Scientist: The target is a DUF1311 domain-containing protein from an unclassified Acidovorax: MSVVDSWRIWMAILLVLAGGGAVAATRCDKIERVDALNECLGDEFGMADKALNSAYAELRRKLTPERQEVLKKAETSWIALRDNDCDFEASAAAGGTAYQSLYLSCQIHTTKRRIRLLQDWRKRSL

The starting design is a 73-residue minibinder: DEELLKEMERELRRMMRRMLELERQIEERRRRGGGDDDPEVQALRAEYRRLSHKQFELAKEYYRLKLEPNRFQ

This is the structural model for those sequences.
């Protein structure tokens, strides 16, 4: 019997394993000292926030004034949701030195997903 | 208010350094045979919990103040 189909299954398994990039979300992943980690993650969050504002502005420019207000309400509400979600997620650490780093990691990851959504909306000319 | 944010940054780092030192002291006492009912371990853990709560609340406020003024112009 042919083993050709097994290599296709093996390649699919390799692609799933190679998709671990979601676990290594920032350049900060190798920092072991929590104080240095928090400094690095703070910088990453600042950059993600700036990129969010840029994606928002690019989409906004394509919209009528009425739709700009709809977008602003949506993104303002999403900020509140993100902040509350990340507060909840970080609180699971049962306190300690990891709270800030978990909060910041959540903020970065969630913000990057929102940036992609805003960019997709812009590309679809919504 | 850049000076306020810099003061908050310094306080966040100071609190983190103190928390790390408390973790070290707790571990050292436990290695020397201190159990959960050791009064010194209990006191160190109580300070650690209090400081951890304050540090996290300050961190959330810091990022809110730092990022919100320029958002969605």
């Amino acid at each position: 019997m042919s083993v050709v189909d097994s290599w296709r299954i093996w390649m699919a398994i390799l692609l799933v394993l190679a998709g671990g990039g979601a676990v290594a979300a920032t350049r900060c992943d190798k920092i072991e000292r929590v104080d240095a980690l928090n400094e690095c993650l703070g910088d990453e969050f600042g950059m993600a926030d700036k990129a969010l504002n840029s994606a928002y502005a690019e989409l906004r420019r394509k919209l009528t004034p009425e739709r700009q207000e709809v977008l602003k309400k949506a993104e303002t509400s999403w900020i509140a949701l993100r902040d509350n979600d990340c507060d909840f997620e970080a609180s699971a650490a049962a306190g300690g030195t990891a709270y800030q780093s978990l909060y910041l990691s959540c903020q970065i990851h969630t913000t990057k997903r929102r940036i992609r959504l805003l960019q997709d909306w812009r590309k679809r000319s919504l | 208010d850049e000076e306020l944010l810099k003061e908050m940054e310094r306080e966040l780092r100071r609190m983190m350094r103190r928390m790390l030192e408390l973790e070290r002291q707790i571990e050292e006492r436990r290695r020397r045979g201190g159990g959960d009912d050791d009064p010194e371990v209990q006191a160190l853990r109580a300070e650690y919990r209090r400081l951890s709560h304050k540090q996290f609340e300050l961190a959330k406020e810091y990022y809110r103040l730092k990022l919100e003024p320029n958002r969605f112009q």

How does it sit?

Colleague: Its first helix lies against the target's Val34, Glu39 and Thr97. The second runs from the target's Gly96 loop past Tyr99 and Tyr103 to Phe45, and the tail reaches the target's Leu52, Tyr56 and Ile79. All structures and binding effects here are model predictions, and experiments might disagree.

Scientist: One mutant gives the binder E9K, H53Y and L65K, where none of the old residues has a steady target contact. What happens?

Colleague: A predicted gain, making this the working design. Lys9 forms a salt bridge with the target's Glu39, and Tyr53 rests on the target's Ala94, Gly95 and Tyr99. Lys65 stays clear. Either new contact could be responsible.

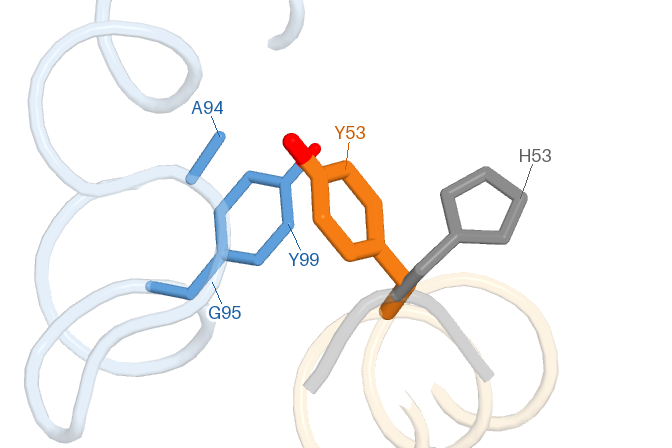
H53Y beside the target's Ala94, Gly95 and Tyr99, with the old side chain gray, the new one orange and target residues blue. In every panel, a dashed line is a polar contact in that particular model; only those that persist from model to model count as bonds in the text.

Scientist: What about Y63S with F72I? Tyr63 covers the target's Gly42, Phe45 and Leu104. Phe72 nestles against the target's Leu52, Tyr56, Glu75 and Ile79, its backbone hydrogen bonding to Asn53.

Colleague: The predicted loss is large, and the binder cannot be placed with confidence. Removing both rings probably strips away too much nonpolar packing.

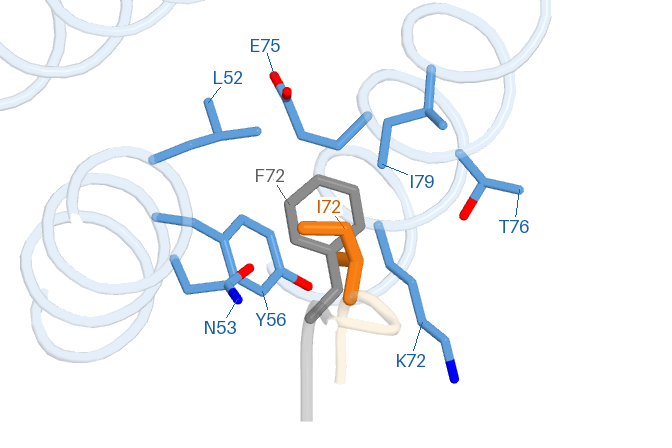
F72I with the target's Leu52, Tyr56, Glu75 and Ile79.

Scientist: And Y53K with R71N? Tyr53 lies on the target's Ala94, Gly95 and Tyr99. Arg71 pairs with the target's Asp49 and leans on Ile79, close to the like-charged Arg82.

Colleague: Again a large predicted loss. Lys53 has no steady partner, and Asn71 only hydrogen bonds to the target's Asn53. The missing salt bridge or the missing ring could explain it.

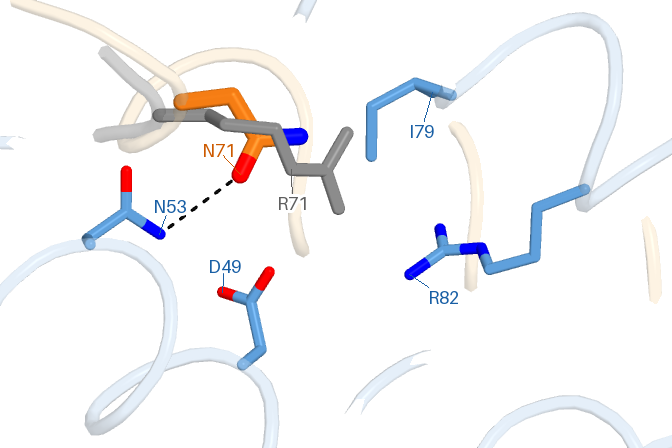
R71N near the target's Asp49, Asn53, Ile79 and Arg82.

Scientist: Take R30K and Y48L. Arg30 has no steady contact, while Tyr48 sits on the target's Gly96 and hydrogen bonds to Thr97.

Colleague: That brings a predicted gain, and both edits join the working design. Lys30 stays clear and Leu48 only grazes the target's Gly95 and Thr97, but the binder's Glu23, Arg49 and Ser52 gain packing on that loop. Perhaps a smaller side chain lets the neighbors settle closer.

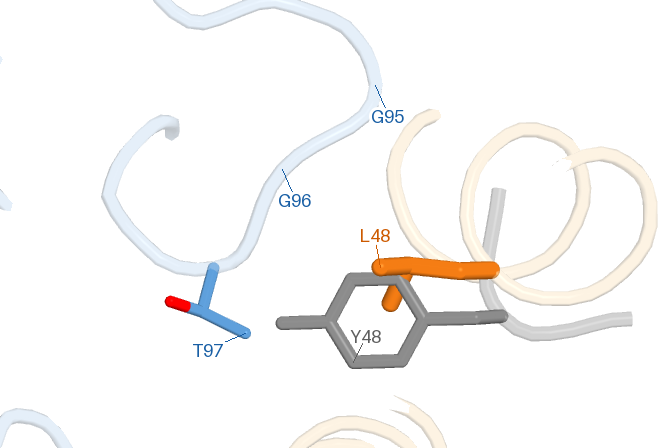
Y48L by the target's Gly95, Gly96 and Thr97.

Scientist: How do F56H and F72Q fare? Phe56 touches the target's Asp87, Ala90, Tyr99 and Tyr103, and Phe72 occupies the patch around the target's Leu52 and Tyr56.

Colleague: They give a predicted loss. His56 keeps both tyrosine contacts and hydrogen bonds to the target's Asp87 and Gln100, but Gln72 holds nothing steadily. The vacated patch is the likelier cause.

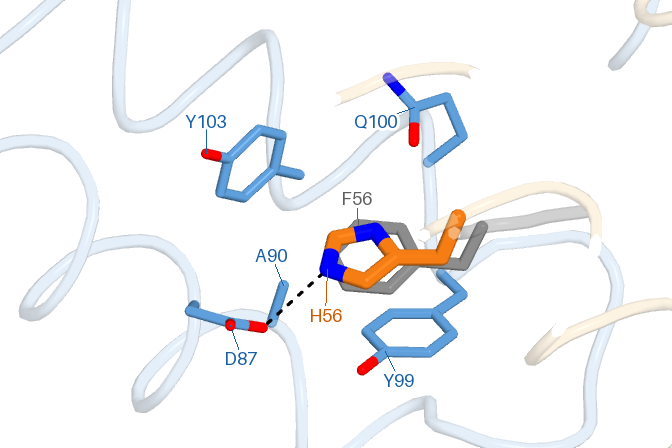
F56H among the target's Asp87, Ala90, Tyr99, Gln100 and Tyr103.

Scientist: What of M19T and E23L? Met19 brushes the target's Thr97, and Glu23 both rests on it and hydrogen bonds to it.

Colleague: A loss is predicted. Thr19 still brushes that threonine and Leu23 lies against it, but leucine's side chain cannot hydrogen bond. That may contribute, though contacts elsewhere shift too.

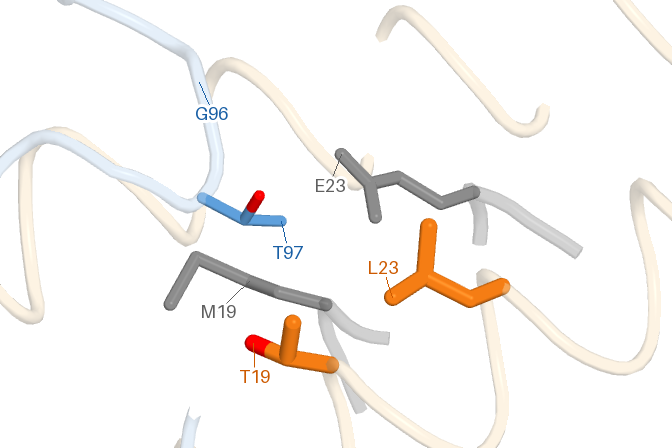
E23L and M19T beside the target's Gly96 and Thr97.

Scientist: Consider L48P and R49K. Leu48 grazes the target's Gly95 and Thr97, and Arg49 leans on Gly95.

Colleague: Predicted binding is about level, so neither is kept. Both new residues just skim the target's Gly95. Proline usually strains a helix, and the contacts don't explain its tolerance here. The binder's Glu23 also lets go of the target's Thr97, so that bond seems not to be essential.

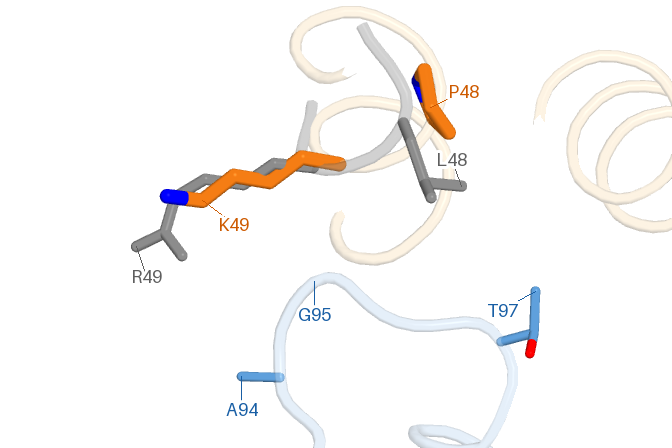
R49K and L48P near the target's Ala94, Gly95 and Thr97.

Scientist: Suppose we combine M16D, Q55M and R71L. Met16 touches the target's Asp35, Gln55 hydrogen bonds to the target's Gln100, and Arg71 pairs with the target's Asp49.

Colleague: The result is a large predicted loss. Asp16 hydrogen bonds to the target's Asn38 but sits against Asp35, acid beside acid. Met55 makes only glancing contact, and Leu71 keeps the target's Ile79 without the salt bridge. Charge repulsion and lost polar bonds may add up.

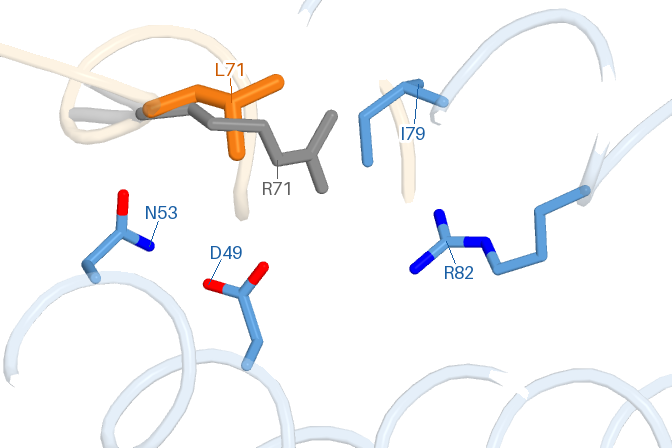
R71L with the target's Asp49, Asn53, Ile79 and Arg82.

Scientist: And L67G with F72G? Leu67 lies on the target's Phe45 and Asp49, and Phe72 on the target's Leu52 and Tyr56 patch.

Colleague: This pair also suffers a large predicted loss. Gly67 scarcely reaches the target's Asp49, and Gly72 has no lasting contact. Glycine offers no side chain to bury and probably loosens this end of the binder.

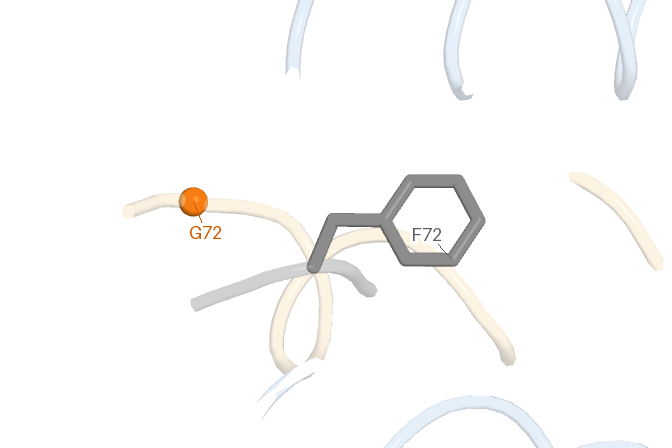
F72G, with the old binder overlaid on the new pose and no target residue near enough to draw.

Scientist: What follows from Y53T and Q55S? Tyr53 touches the target's Ala94 and Tyr99, and Gln55 bonds to the target's Gln100.

Colleague: Little predicted change, and the working design stays. Thr53 only skims the target's Tyr99, as Ser55 does Gln100. Both old contacts look dispensable, which points toward the binder's Arg71 in the earlier losses involving these positions.

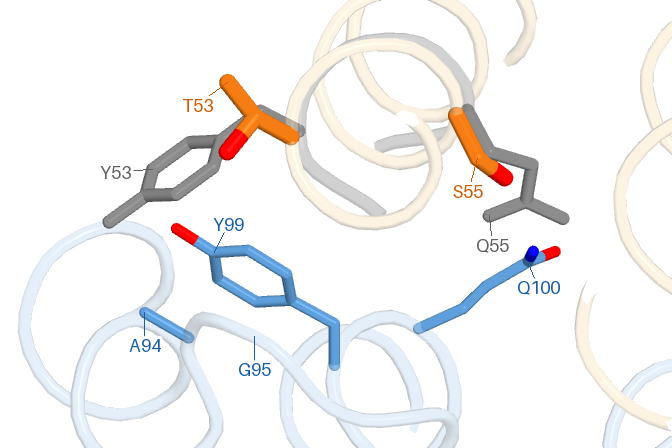
Y53T and Q55S near the target's Ala94, Gly95, Tyr99 and Gln100.

Scientist: How about L20Q and F72V? Leu20 meets the target's Val34, Asp35 and Thr97, and Phe72 spans the target's Leu52, Tyr56, Glu75 and Ile79.

Colleague: There is a large predicted loss. Gln20 retains only the target's Val34, and Val72 only the target's Tyr56 and Glu75. Valine seems too short to span the patch, though the polar Gln20 may share the blame.

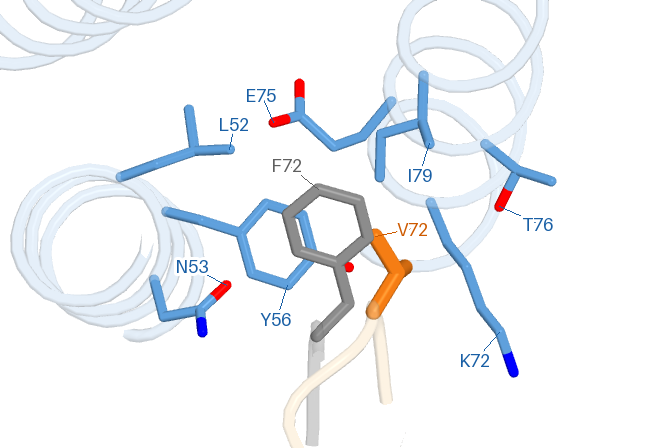
F72V with the target's Leu52, Tyr56, Glu75 and Ile79.

Scientist: Now Q55K and L67F, where Gln55 bonds to the target's Gln100 and Leu67 rests on the target's Phe45 and Asp49?

Colleague: It comes out as a predicted loss. Yet Lys55 keeps the hydrogen bond, and Phe67 keeps both contacts and adds the target's Gly46. These contacts don't account for the result.

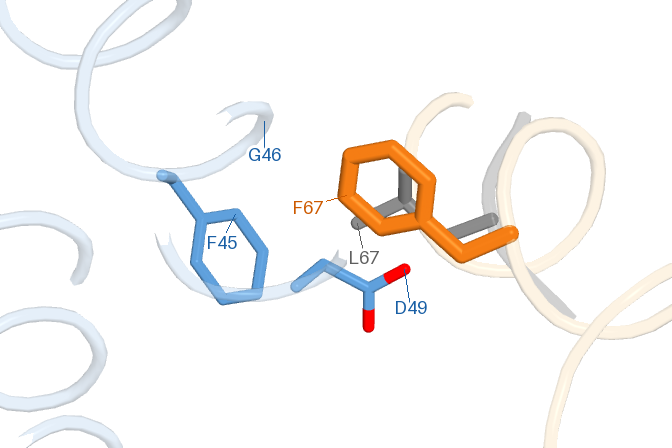
L67F against the target's Phe45, Gly46 and Asp49.

Scientist: What do F56R and A59V do? Phe56 lies among the target's Asp87, Ala90, Tyr99 and Tyr103, and Ala59 touches the target's Gln100.

Colleague: They yield a predicted gain and enter the working design. Arg56 forms a salt bridge with the target's Asp87 while still leaning on Tyr99. Val59 reaches the target's Tyr99, Gln100 and Tyr103. Charge pairing and fuller packing are both plausible reasons.

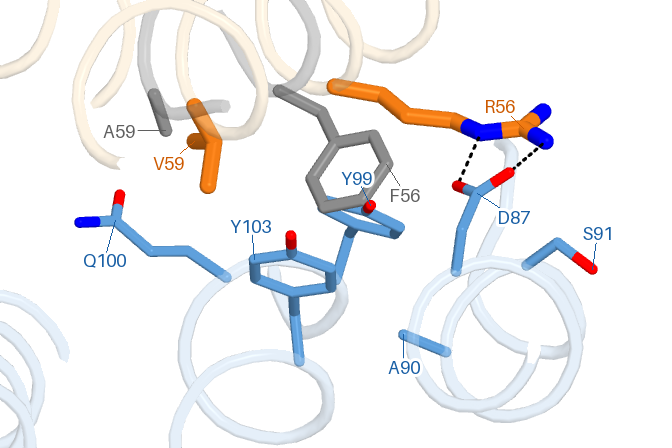
F56R and A59V with the target's Asp87, Tyr99, Gln100 and Tyr103.

Scientist: Take Y63M with R71L. Tyr63 covers the target's Gly42, Phe45 and Leu104, and Arg71 engages the target's Asp49 and Ile79.

Colleague: The prediction is a loss. Met63 trades the target's Gly42 for Tyr103, and Leu71 keeps only the target's Ile79. The binder's Lys9 also loses its salt bridge. Arg71's absence is again a suspect, as is the missing ring.

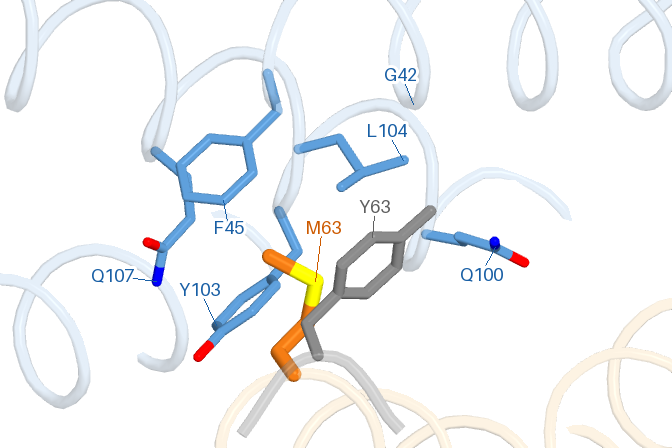
Y63M among the target's Gly42, Phe45, Tyr103 and Leu104.

Scientist: And L48I, L67M and N70T? Leu48 skims the target's Gly95 loop, Leu67 touches the target's Phe45 and Asp49, and Asn70's backbone bonds to the target's Asn53.

Colleague: Predicted binding hardly moves, so none is adopted. Ile48 still skims the loop, Met67 has the same partners, and Thr70 keeps the bond, presumably because a backbone bond needs no particular side chain.

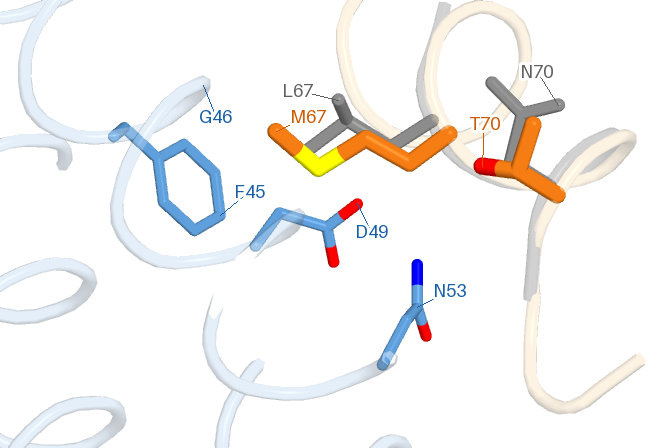
L67M and N70T beside the target's Phe45, Gly46, Asp49 and Asn53.

Scientist: What about R13Y and Y63W? Arg13 pairs with the target's Glu39, and Tyr63 lies over the target's Gly42, Phe45 and Leu104.

Colleague: No clear predicted change, and the working design stands. Tyr13 hydrogen bonds to the target's Glu39, and Trp63 covers the same residues as tyrosine. Either broad ring seems to suit the flat surface that glycine leaves.

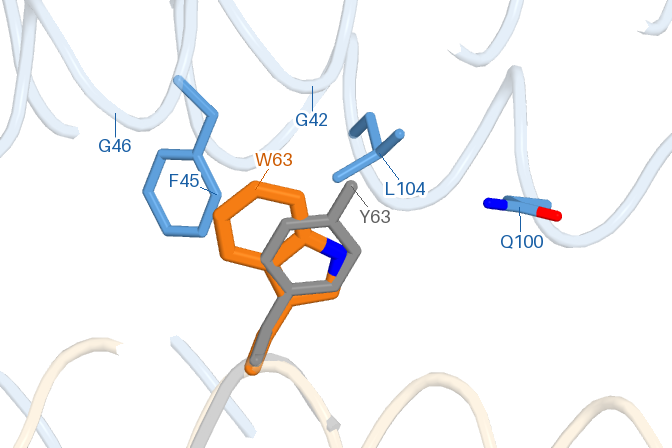
Y63W over the target's Gly42, Phe45 and Leu104.

Scientist: Consider R56E with L67Y. Arg56 engages the target's Asp87 and Tyr99, and Leu67 the target's Phe45 and Asp49.

Colleague: The prediction stays about even, so neither carries forward. Glu56 touches the target's Ala94 and Tyr99 and hydrogen bonds to the Gly95 backbone, while Tyr67 adds the target's Gly46. Arg56's salt bridge thus looks replaceable, hinting that Val59 mattered in the earlier gain. A ring at binder position 67 is apparently tolerable too.

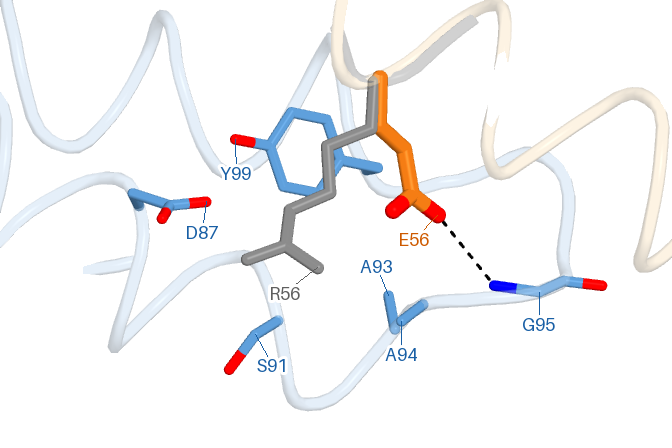
R56E near the target's Asp87, Ala94, Gly95 and Tyr99.

Scientist: How do R13Q and E23R fare? Arg13 pairs with the target's Glu39, and Glu23 bonds to the target's Thr97.

Colleague: Predicted binding is essentially unchanged, and neither is kept. Gln13 hydrogen bonds to the target's Glu39, and Arg23 both touches and bonds to the target's Thr97. Hydrogen bonding seems to suffice at these sites, regardless of charge.

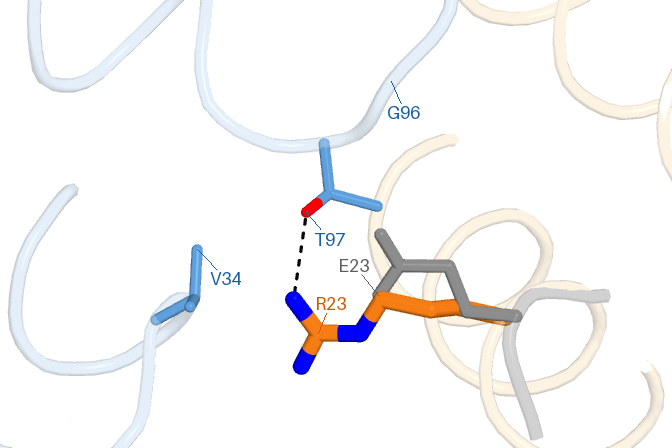
E23R beside the target's Val34, Gly96 and Thr97.

Scientist: Which design is best overall?

Colleague: The one carrying E9K, R30K, Y48L, H53Y, F56R, A59V and L65K, a large predicted gain over the start with a confidently modelled interface: DEELLKEMKRELRRMMRRMLELERQIEERKRRGGGDDDPEVQALRAELRRLSYKQRELVKEYYRKKLEPNRFQ

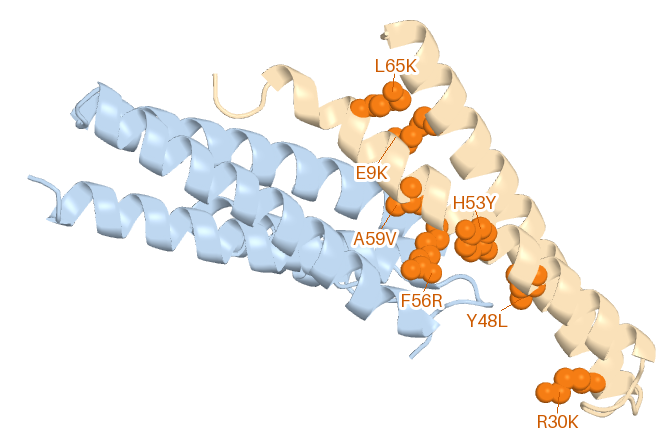
The final complex, with the target pale blue, the binder pale orange and side chains that differ from the start as orange spheres.

Scientist: So what does this target want from a binder?

Colleague: The predictions favor Phe72 on the target's Leu52, Tyr56 and Ile79, Arg71 against the target's Asp49, and tyrosine or tryptophan at binder position 63 over the target's Gly42 and Phe45. Every mutant giving up one of these shows a predicted loss, though always alongside other edits.

They also favor Val59 against the target's Tyr99 and Tyr103, a sizable side chain at binder position 67, and polar partners for the target's Glu39, Asp87 and Thr97. Binder positions 48, 53 and 56 are forgiving. They disfavor small or polar replacements for the binder's Phe72, uncharged ones for Arg71 and, more tentatively, an acid beside the target's Asp35 or a polar residue in place of the binder's Leu20.